# Side-chain changes at a nanobody interface with a PadR family regulator

A helical surface that interleaves acidic and amide groups with alanines and aromatic rings poses a mixed chemical problem: a binder must cover the nonpolar patches without stripping water from polar groups that it cannot pair. The site examined here was such a surface, on a PadR family transcriptional regulator from Bacteria candidate phyla. All structures and effects on binding described below came from a predictive model, and none from a laboratory measurement.

Target sequence, possibly one domain of the protein: MHANDNQFTQLRKGLLEFAILSTLAGARQYVADIMNRLTDTPFETSEGTLYPLLSRLKREELVTYDWVESDVGPPRKYYRLTQIGEARLAQMDEYWHYLYTNIEQLGGNDAKDSTR

Starting nanobody: QVQLVESGGRLVQTGGSLRLSCAASGDTASIYLVGWFRQAPGKEREFVAAIGPLGSRTYYADSVAGRFTISRDNAKNTVALQMNSLKPEDTAIYYCAAADTRSDSPEWDYWGQGTQVTVSS

Structure prediction before any mutation:
């Protein structure tokens, strides 16, 4: 229900895929590691949200995993970017900077600085 | 309406170096990312490297990080890939590609015809 969403909830939702892929840049991560890296950021999420997203990202071939043996339990999934995921992350990261720069320029009002 | 033309592919020895170039022409004002992909026989095309329009942000696949350097010359509207410490595994057709701000596609929007790099033992 969006009536109670704060003004930034939709923006964060639109960027969550980008945030998850960023946690895997140059690193492999267990789900717990992904969640830990998102903690204390605007992208903090629950396992109930994260597992379906990771499953979708795998179906889209942006991520994959290897099973890693564990001394204390069943093997665990260790996620990483695929080559397609690396290309997608480059697109998202550069497009994000493009948007940021354009918005910053639009918000730059020379009249704000005229009294200095 | 963007054309990308690669050049510089050739045969080199293992451990050698090679510089590829990609020239862009046409309606390039909305291109926000230019990069390189490669495809070896019988394999899927894979990402290699990319560079933003100002040249300050660069992106590398793990398989080439530290060995390859992407750069750009905006005066000549070209992007280069410097490949050092080449291995036989780097043998592939190398494609220049570009992404356009006007596209919503997860696929890159423009592709060159490719240039062959062969690394011999």
């Amino acid at each position: 229900m969006h009536a109670n969403d704060n003004q930034f909830t939709q923006l964060r939702k639109g960027l969550l895929e980008f945030a998850i892929l960023s946690t895997l840049a140059g690193a492999r991560q267990y789900v717990a590691d992904i969640m830990n890296r998102l903690t204390d950021t605007p992208f903090e999420t629950s396992e109930g949200t994260l597992y379906p997203l990771l499953s979708r990202l795998k179906r889209e071939e942006l991520v994959t995993y290897d099973w890693v043996e564990s001394d204390v339990g069943p093997p665990r999934k260790y996620y990483r970017l695929t080559q397609i995921g690396e290309a997608r992350l480059a697109q998202m990261d550069e497009y994000w900077h493009y948007l940021y720069t354009n918005i910053e320029q639009l918000g730059g009002n020379d009249a704000k600085d005229s009294t200095r | 309406q963007v054309q990308l033309v690669e050049s510089g592919g050739r045969l080199v020895q293992t451990g050698g170096s090679l510089r590829l170039s990609c020239a862009a022409s046409g309606d390039t004002a909305s291109i926000y990312l230019v990069g390189w992909f490669r495809q070896a026989p019988g394999k899927e095309r894979e990402f290699v490297a990319a560079i933003g329009p100002l040249g300050s942000r660069t992106y590398y696949a793990d398989s080439v990080a530290g060995r390859f350097t992407i750069s750009r010359d905006n005066a000549k509207n070209t992007v280069a890939l410097q490949m050092n410490s080449l291995k036989p595994e780097d043998t592939a057709i190398y494609y220049c590609a570009a992404a356009d701000t006007r596209s919503d596609s997860p696929e890159w929007d423009y592709w060159g015809q490719g240039t062959q790099v062969t690394v011999s033992s």

Residues were numbered sequentially along each chain, without an antibody numbering scheme. Each mutant was built on, and compared with, the best design so far, called the template. All changes were in the binder.

## Loop contacts around target Gln91 and Glu94

L33T/Y59F was predicted to destabilize the complex severely. In the starting design, binder Leu33 in CDR1 lay against target Ala90, Gln91 and Glu94, while Tyr59 in CDR2 covered Ala90, Asp93 and Glu94 and hydrogen-bonded to both acidic residues. Threonine offers less nonpolar surface, and phenylalanine lacks the hydroxyl. The mutant could not be placed reliably on the target, so its contacts were unknown.

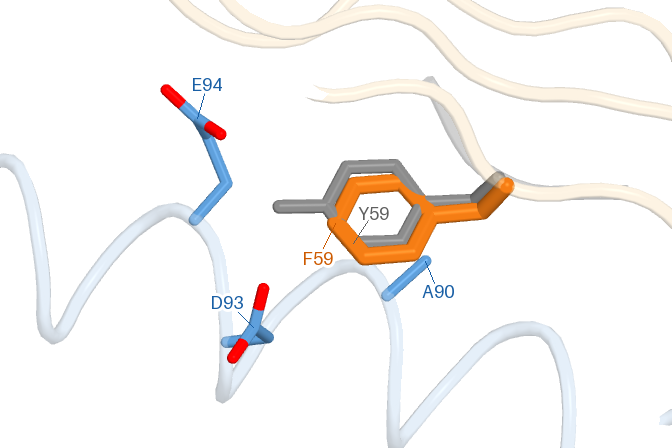
Y59F overlaid on the template's pose near target Ala90, Asp93 and Glu94, with the old side chain in gray, the new one in orange and target residues in blue. Here and below, any dashes link polar atoms that lie close in one sampled model; the text counts only contacts that most of the models share.

Y32K/A99L ranked worse than the template. The ring of binder Tyr32 in CDR1 had rested on target Gln91, Glu94 and Tyr95, whereas Ala99 in CDR3 only grazed Gln91. No dependable binding mode emerged. Loss of the flat ring or crowding by leucine could each have been responsible.

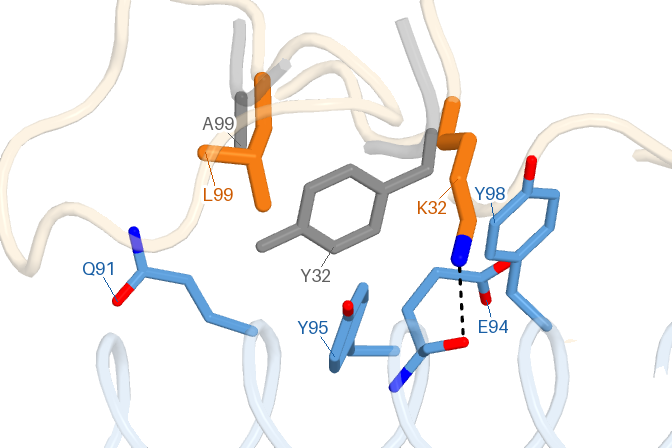
Y32K/A99L beside target Gln91, Glu94, Tyr95 and Tyr98.

The calculation strongly disfavored Y32N/G52A. Asparagine is too short to span the surface that binder Tyr32 covered, and alanine added a methyl group in CDR2 where Gly52 had lightly brushed target Glu94. The mutant's placement was again uncertain, and the two effects could not be separated.

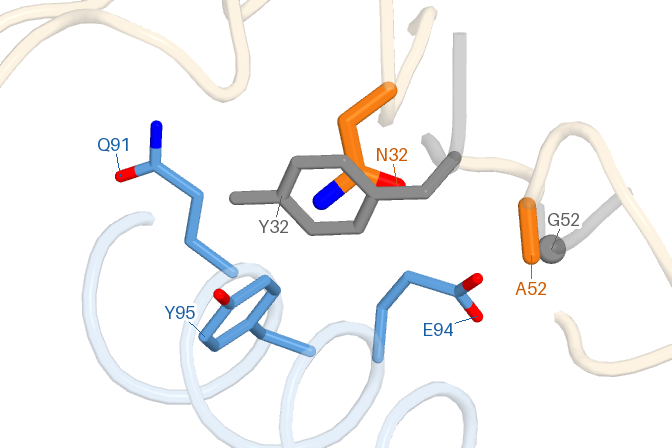
Y32N/G52A with target Gln91, Glu94 and Tyr95.

P106E was expected to hurt binding. Binder Pro106 in CDR3 made only marginal contact with target Arg88 and Gln91. Glutamate might have paired with the arginine, but no well-defined complex was obtained. Losing proline's restraint on the loop, or adding charge near an acidic helix, may have outweighed any attraction.

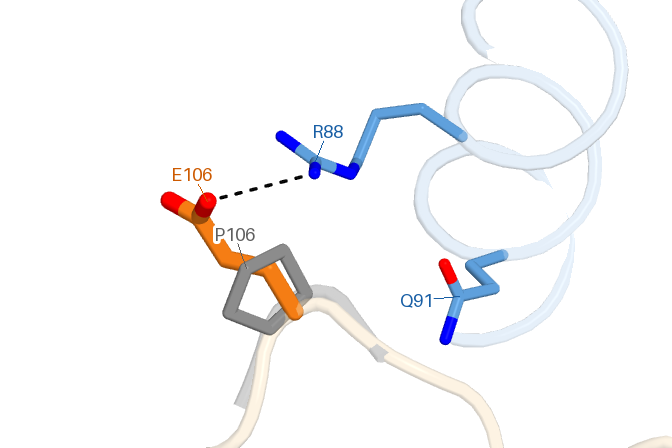
P106E near target Arg88 and Gln91.

R57K/P106S ranked far worse. Binder Arg57 in CDR2 had formed a salt bridge with target Glu94 and both touched and hydrogen-bonded to His97. Lysine keeps the charge but lacks the flat guanidinium group that can serve several partners at once. Because serine also replaced the marginally engaged Pro106, and the resulting geometry was unreliable, this explanation remained tentative.

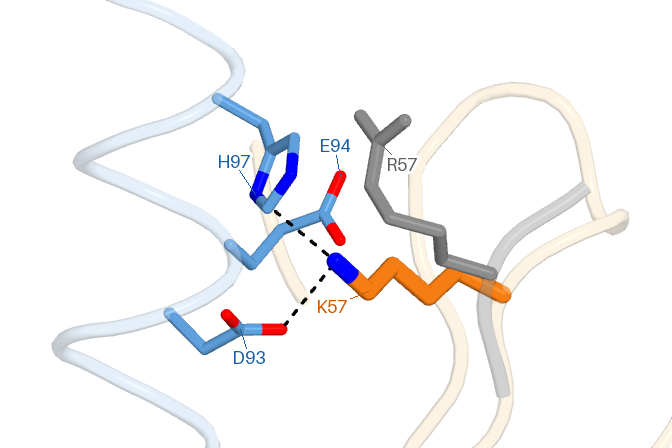
R57K with target Asp93, Glu94 and His97.

G52A/R57H was predicted to be strongly destabilizing. Histidine is shorter than arginine and mostly uncharged at neutral pH, making it an unlikely substitute in the salt bridge to target Glu94. The added methyl at binder position 52 may also have interfered. The model found no convincing arrangement of the two chains.

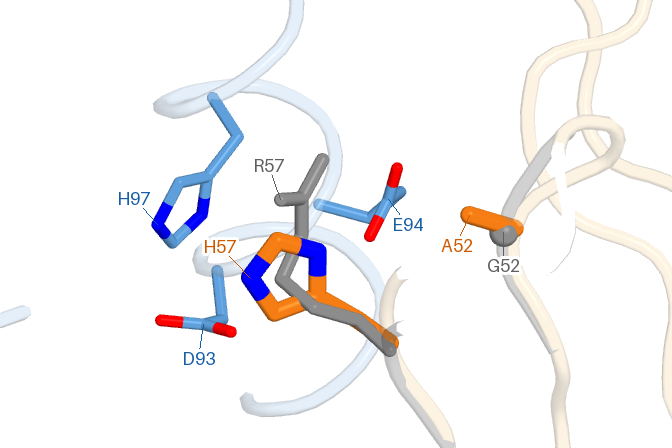
G52A/R57H superimposed on the template's pose, with target Asp93, Glu94 and His97.

Y59F alone was disfavored by the calculation. Removing just the hydroxyl left the binding mode uncertain, which suggested that the hydrogen bonds from binder Tyr59 to target Asp93 and Glu94 mattered beyond the packing of its ring. The penalty was smaller than for L33T/Y59F, implying that threonine at position 33 had carried an additional cost.

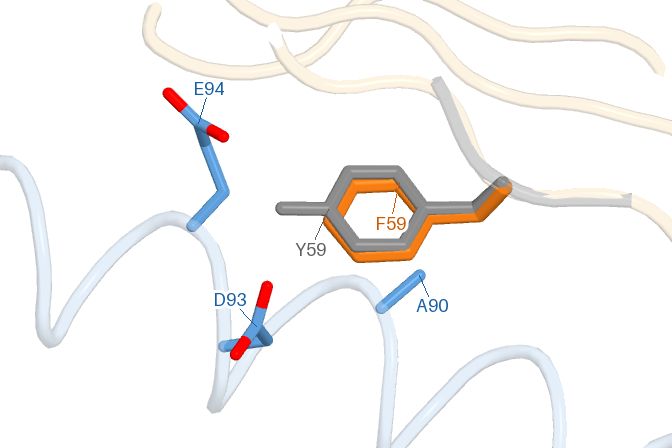
Y59F placed in the template's pose against target Ala90, Asp93 and Glu94.

## CDR2 positions 52 and 53

P53R was predicted to stabilize the complex and became the template. Binder Pro53 had lain against target Glu94, whereas the longer arginine reached Tyr98. Despite its charge, it formed no salt bridge in this model. The gain plausibly came from laying an extended side chain against an aromatic ring, although removing proline could also have relaxed the loop.

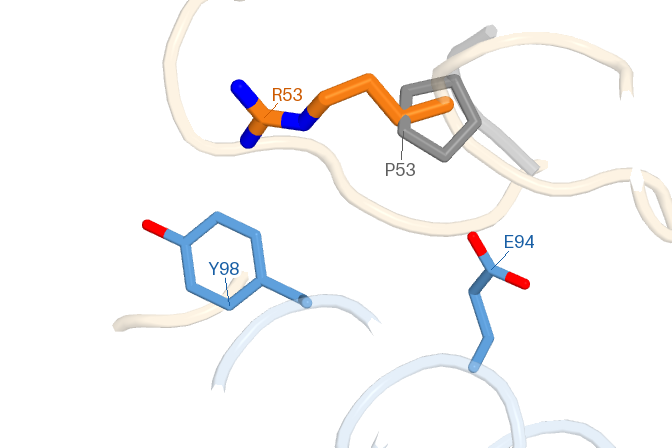
P53R with target Glu94 and Tyr98.

G52F was expected to hurt binding greatly. A bulky ring replaced a binder glycine that only skimmed target Glu94, and the mutant had no reliable docked position. Together with both Ala52 mutants, this suggested that the position had little room for a side chain or needed glycine's backbone freedom.

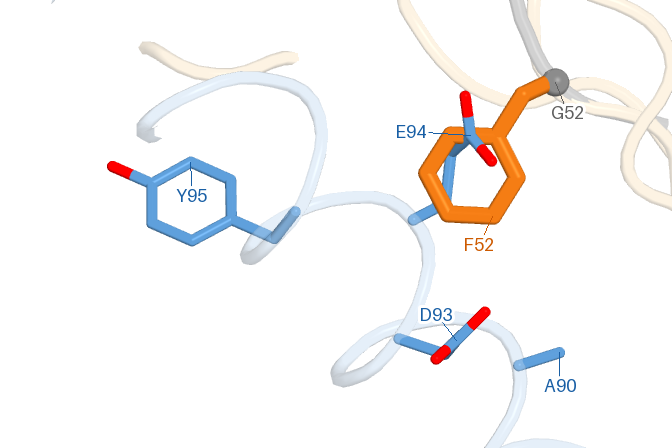
G52F overlaid on the template's pose among target Ala90, Asp93, Glu94 and Tyr95.

## CDR3 and the target's nonpolar surface

T101A/P106W was favored by the calculation, and both changes were carried forward. In the template, the backbone of binder Pro106 hydrogen-bonded to target Gln91. Trp106 kept that bond and spread its indole over Arg88, Gln91, Met92 and Tyr95, whose hydrocarbon portions suit a broad ring. Binder Ala101 retained threonine's contact with target Tyr98 but gave up Tyr95, and binder Tyr32 now also reached Tyr98. The tryptophan packing was an attractive explanation, but neither change was tested alone.

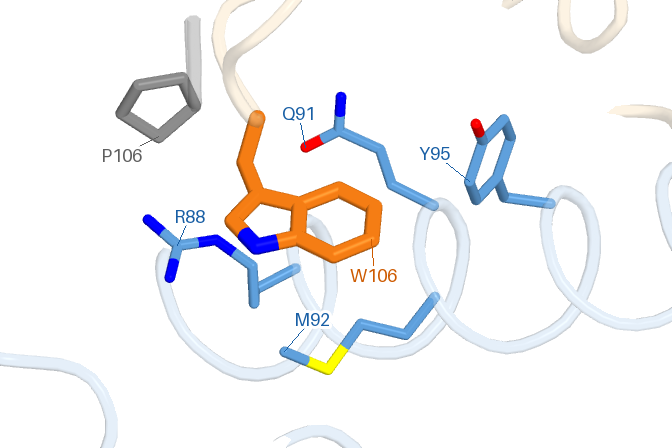
P106W against target Arg88, Gln91, Met92 and Tyr95.

A101V/W106L ranked worse. Binder Leu106 preserved the backbone hydrogen bond and still touched target Arg88 and Met92, but no longer packed against Gln91 or Tyr95. Binder Val101 picked up Tyr95, and the backbone of Glu107 gained a hydrogen bond to target Gln91. These additions apparently did not replace the continuous cover of the indole.

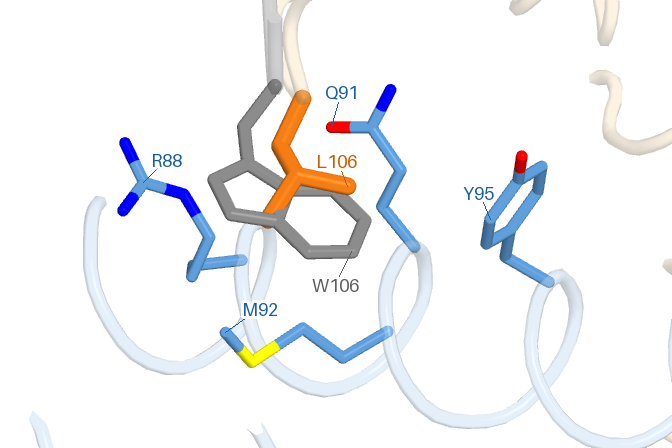
W106L with target Arg88, Gln91, Met92 and Tyr95.

## The CDR loops along the target helix

L33I/S56D was expected to help, and it became the next template. Binder Ile33 met the same target residues as leucine, namely Ala90, Gln91 and Glu94, while position 56 in CDR2 had no persistent target contact as either serine or aspartate. Binder Arg57 gained packing against Glu94. A subtle adjustment of fit or loop shape was possible, but the contacts did not clearly explain the improvement.

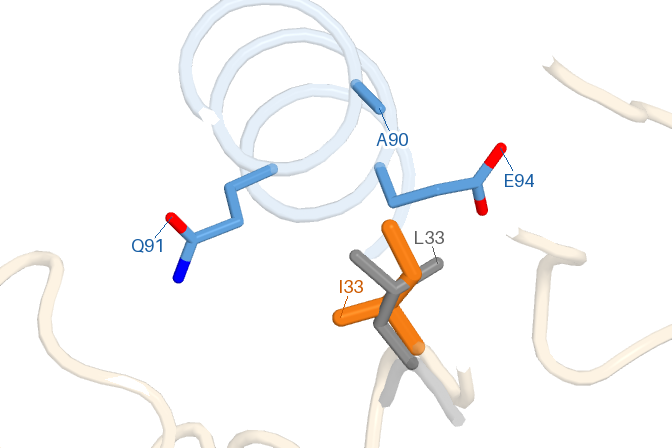
L33I beside target Ala90, Gln91 and Glu94.

R53W/D104S ranked about level with the template and was not retained. Binder Trp53 failed to hold arginine's contact with target Tyr98, but neighboring Leu54 moved against that ring, perhaps compensating. Position 104 in CDR3 lacked a lasting contact before and after the change. Covering Tyr98 may therefore have mattered more than which CDR2 residue did so.

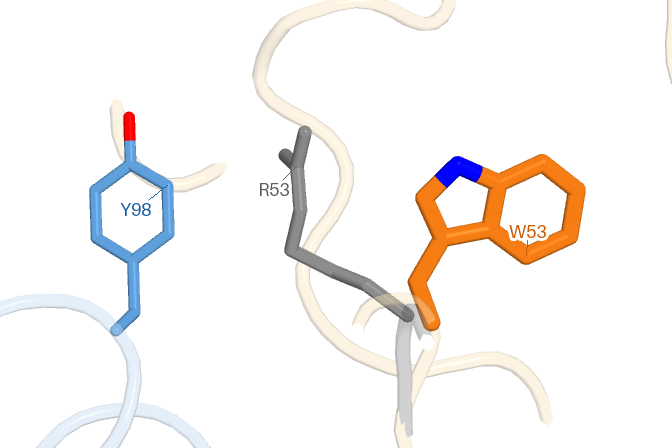
R53W near target Tyr98.

The calculation heavily disfavored Y32K/R57L. Binder Lys32 only brushed target Gln91 and Glu94, abandoning Tyr95 and Tyr98, and Leu57 touched His97 but could not form the salt bridge to Glu94. Binder Arg53 took over that bridge, Glu46 gained a hydrogen bond to target Gln83, and the bond from binder Tyr59 to Glu94 shifted to that residue's backbone. Binder Ala101 also lost its contact with Tyr98, and Trp108 its hydrogen bond to Gln91. The substitute polar contacts seemed insufficient to offset such widespread losses.

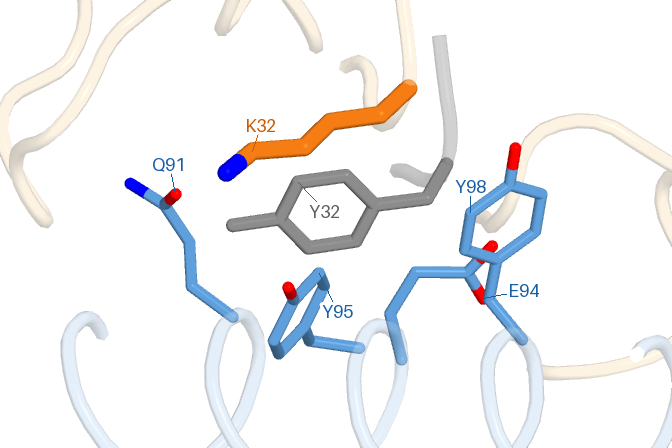
Y32K with target Gln91, Glu94, Tyr95 and Tyr98.

Y59A/W108P was predicted to destabilize the complex substantially. Binder Ala59 kept only a glancing contact with target Ala90 and lost the bonds to Asp93 and Glu94. In CDR3, Trp108 had both covered and hydrogen-bonded to target Gln91, which proline scarcely reached, and the backbone bond from Trp106 also disappeared. Binder Arg57 found a salt bridge with Asp93, while Ala99 and the Ser105 backbone engaged Gln91. These rearrangements evidently could not replace the aromatic side chains.

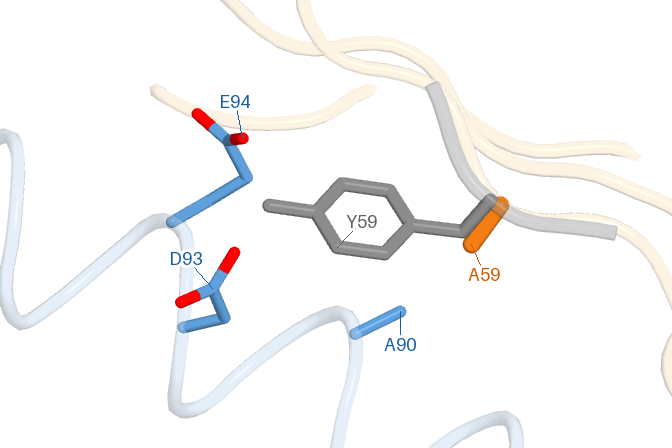
Y59A opposite target Ala90, Asp93 and Glu94.

A101L/W108F was expected to hurt. Binder Phe108 still lay on target Gln91 but, lacking the indole NH, could not hydrogen-bond to it, and the Trp106 backbone bond was lost too. Binder Leu101 touched target Tyr95 and Tyr98, while Tyr32 withdrew from Tyr98, possibly displaced by the larger side chain. A new salt bridge from binder Arg57 to target Asp93 did not rescue the mutant.

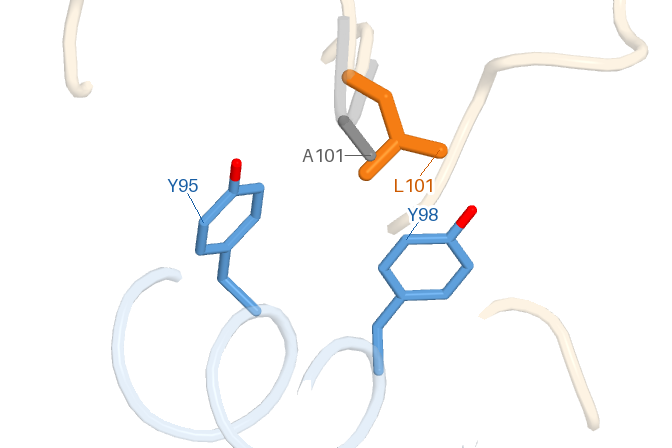
A101L against target Tyr95 and Tyr98.

## The assembled interface

The best design combined L33I/P53R/S56D/T101A/P106W. It ranked far better than the starting nanobody, and its interface was predicted with confidence.

Final nanobody: QVQLVESGGRLVQTGGSLRLSCAASGDTASIYIVGWFRQAPGKEREFVAAIGRLGDRTYYADSVAGRFTISRDNAKNTVALQMNSLKPEDTAIYYCAAADARSDSWEWDYWGQGTQVTVSS

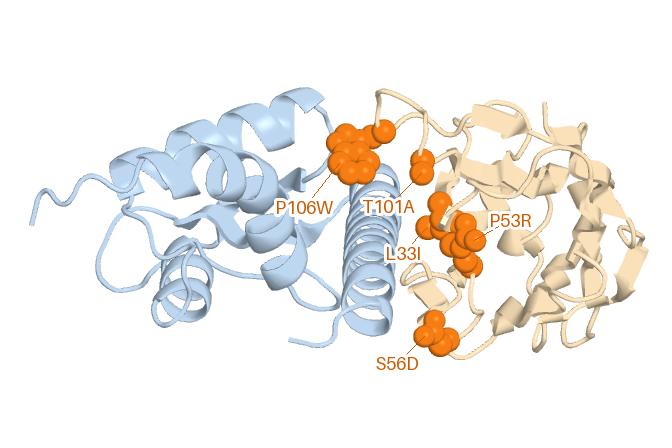
The final complex, with the target in pale blue, the binder in pale orange and side chains that differ from the start as orange spheres.

The predictions favored broad rings around target Gln91 and the neighboring nonpolar surface: binder Tyr32 across Gln91, Glu94, Tyr95 and Tyr98, Trp106 over Arg88, Met92 and Tyr95, and Trp108 supplying a hydrogen bond to Gln91. The acidic stretch at target Asp93 and Glu94 was best served by the hydroxyl of binder Tyr59 and the charge of Arg57. An aliphatic residue at binder position 33, a small one at 101 and a CDR2 side chain reaching target Tyr98, such as Arg53, completed the preferred pattern. Binder framework residues Phe37, Glu46, Phe47 and Asp62 met target Gln83, Glu86 and Ala87 but were never varied.

The calculations argued against bulk at binder Gly52, glutamate at 106 and removal of the Tyr59 hydroxyl. On evidence from paired changes only, they also argued against replacing Tyr32, Arg57, Trp106 or Trp108, or enlarging Ala101. Overall, this target was predicted to prefer side chains that cover its helical surface while also satisfying the polar groups on it.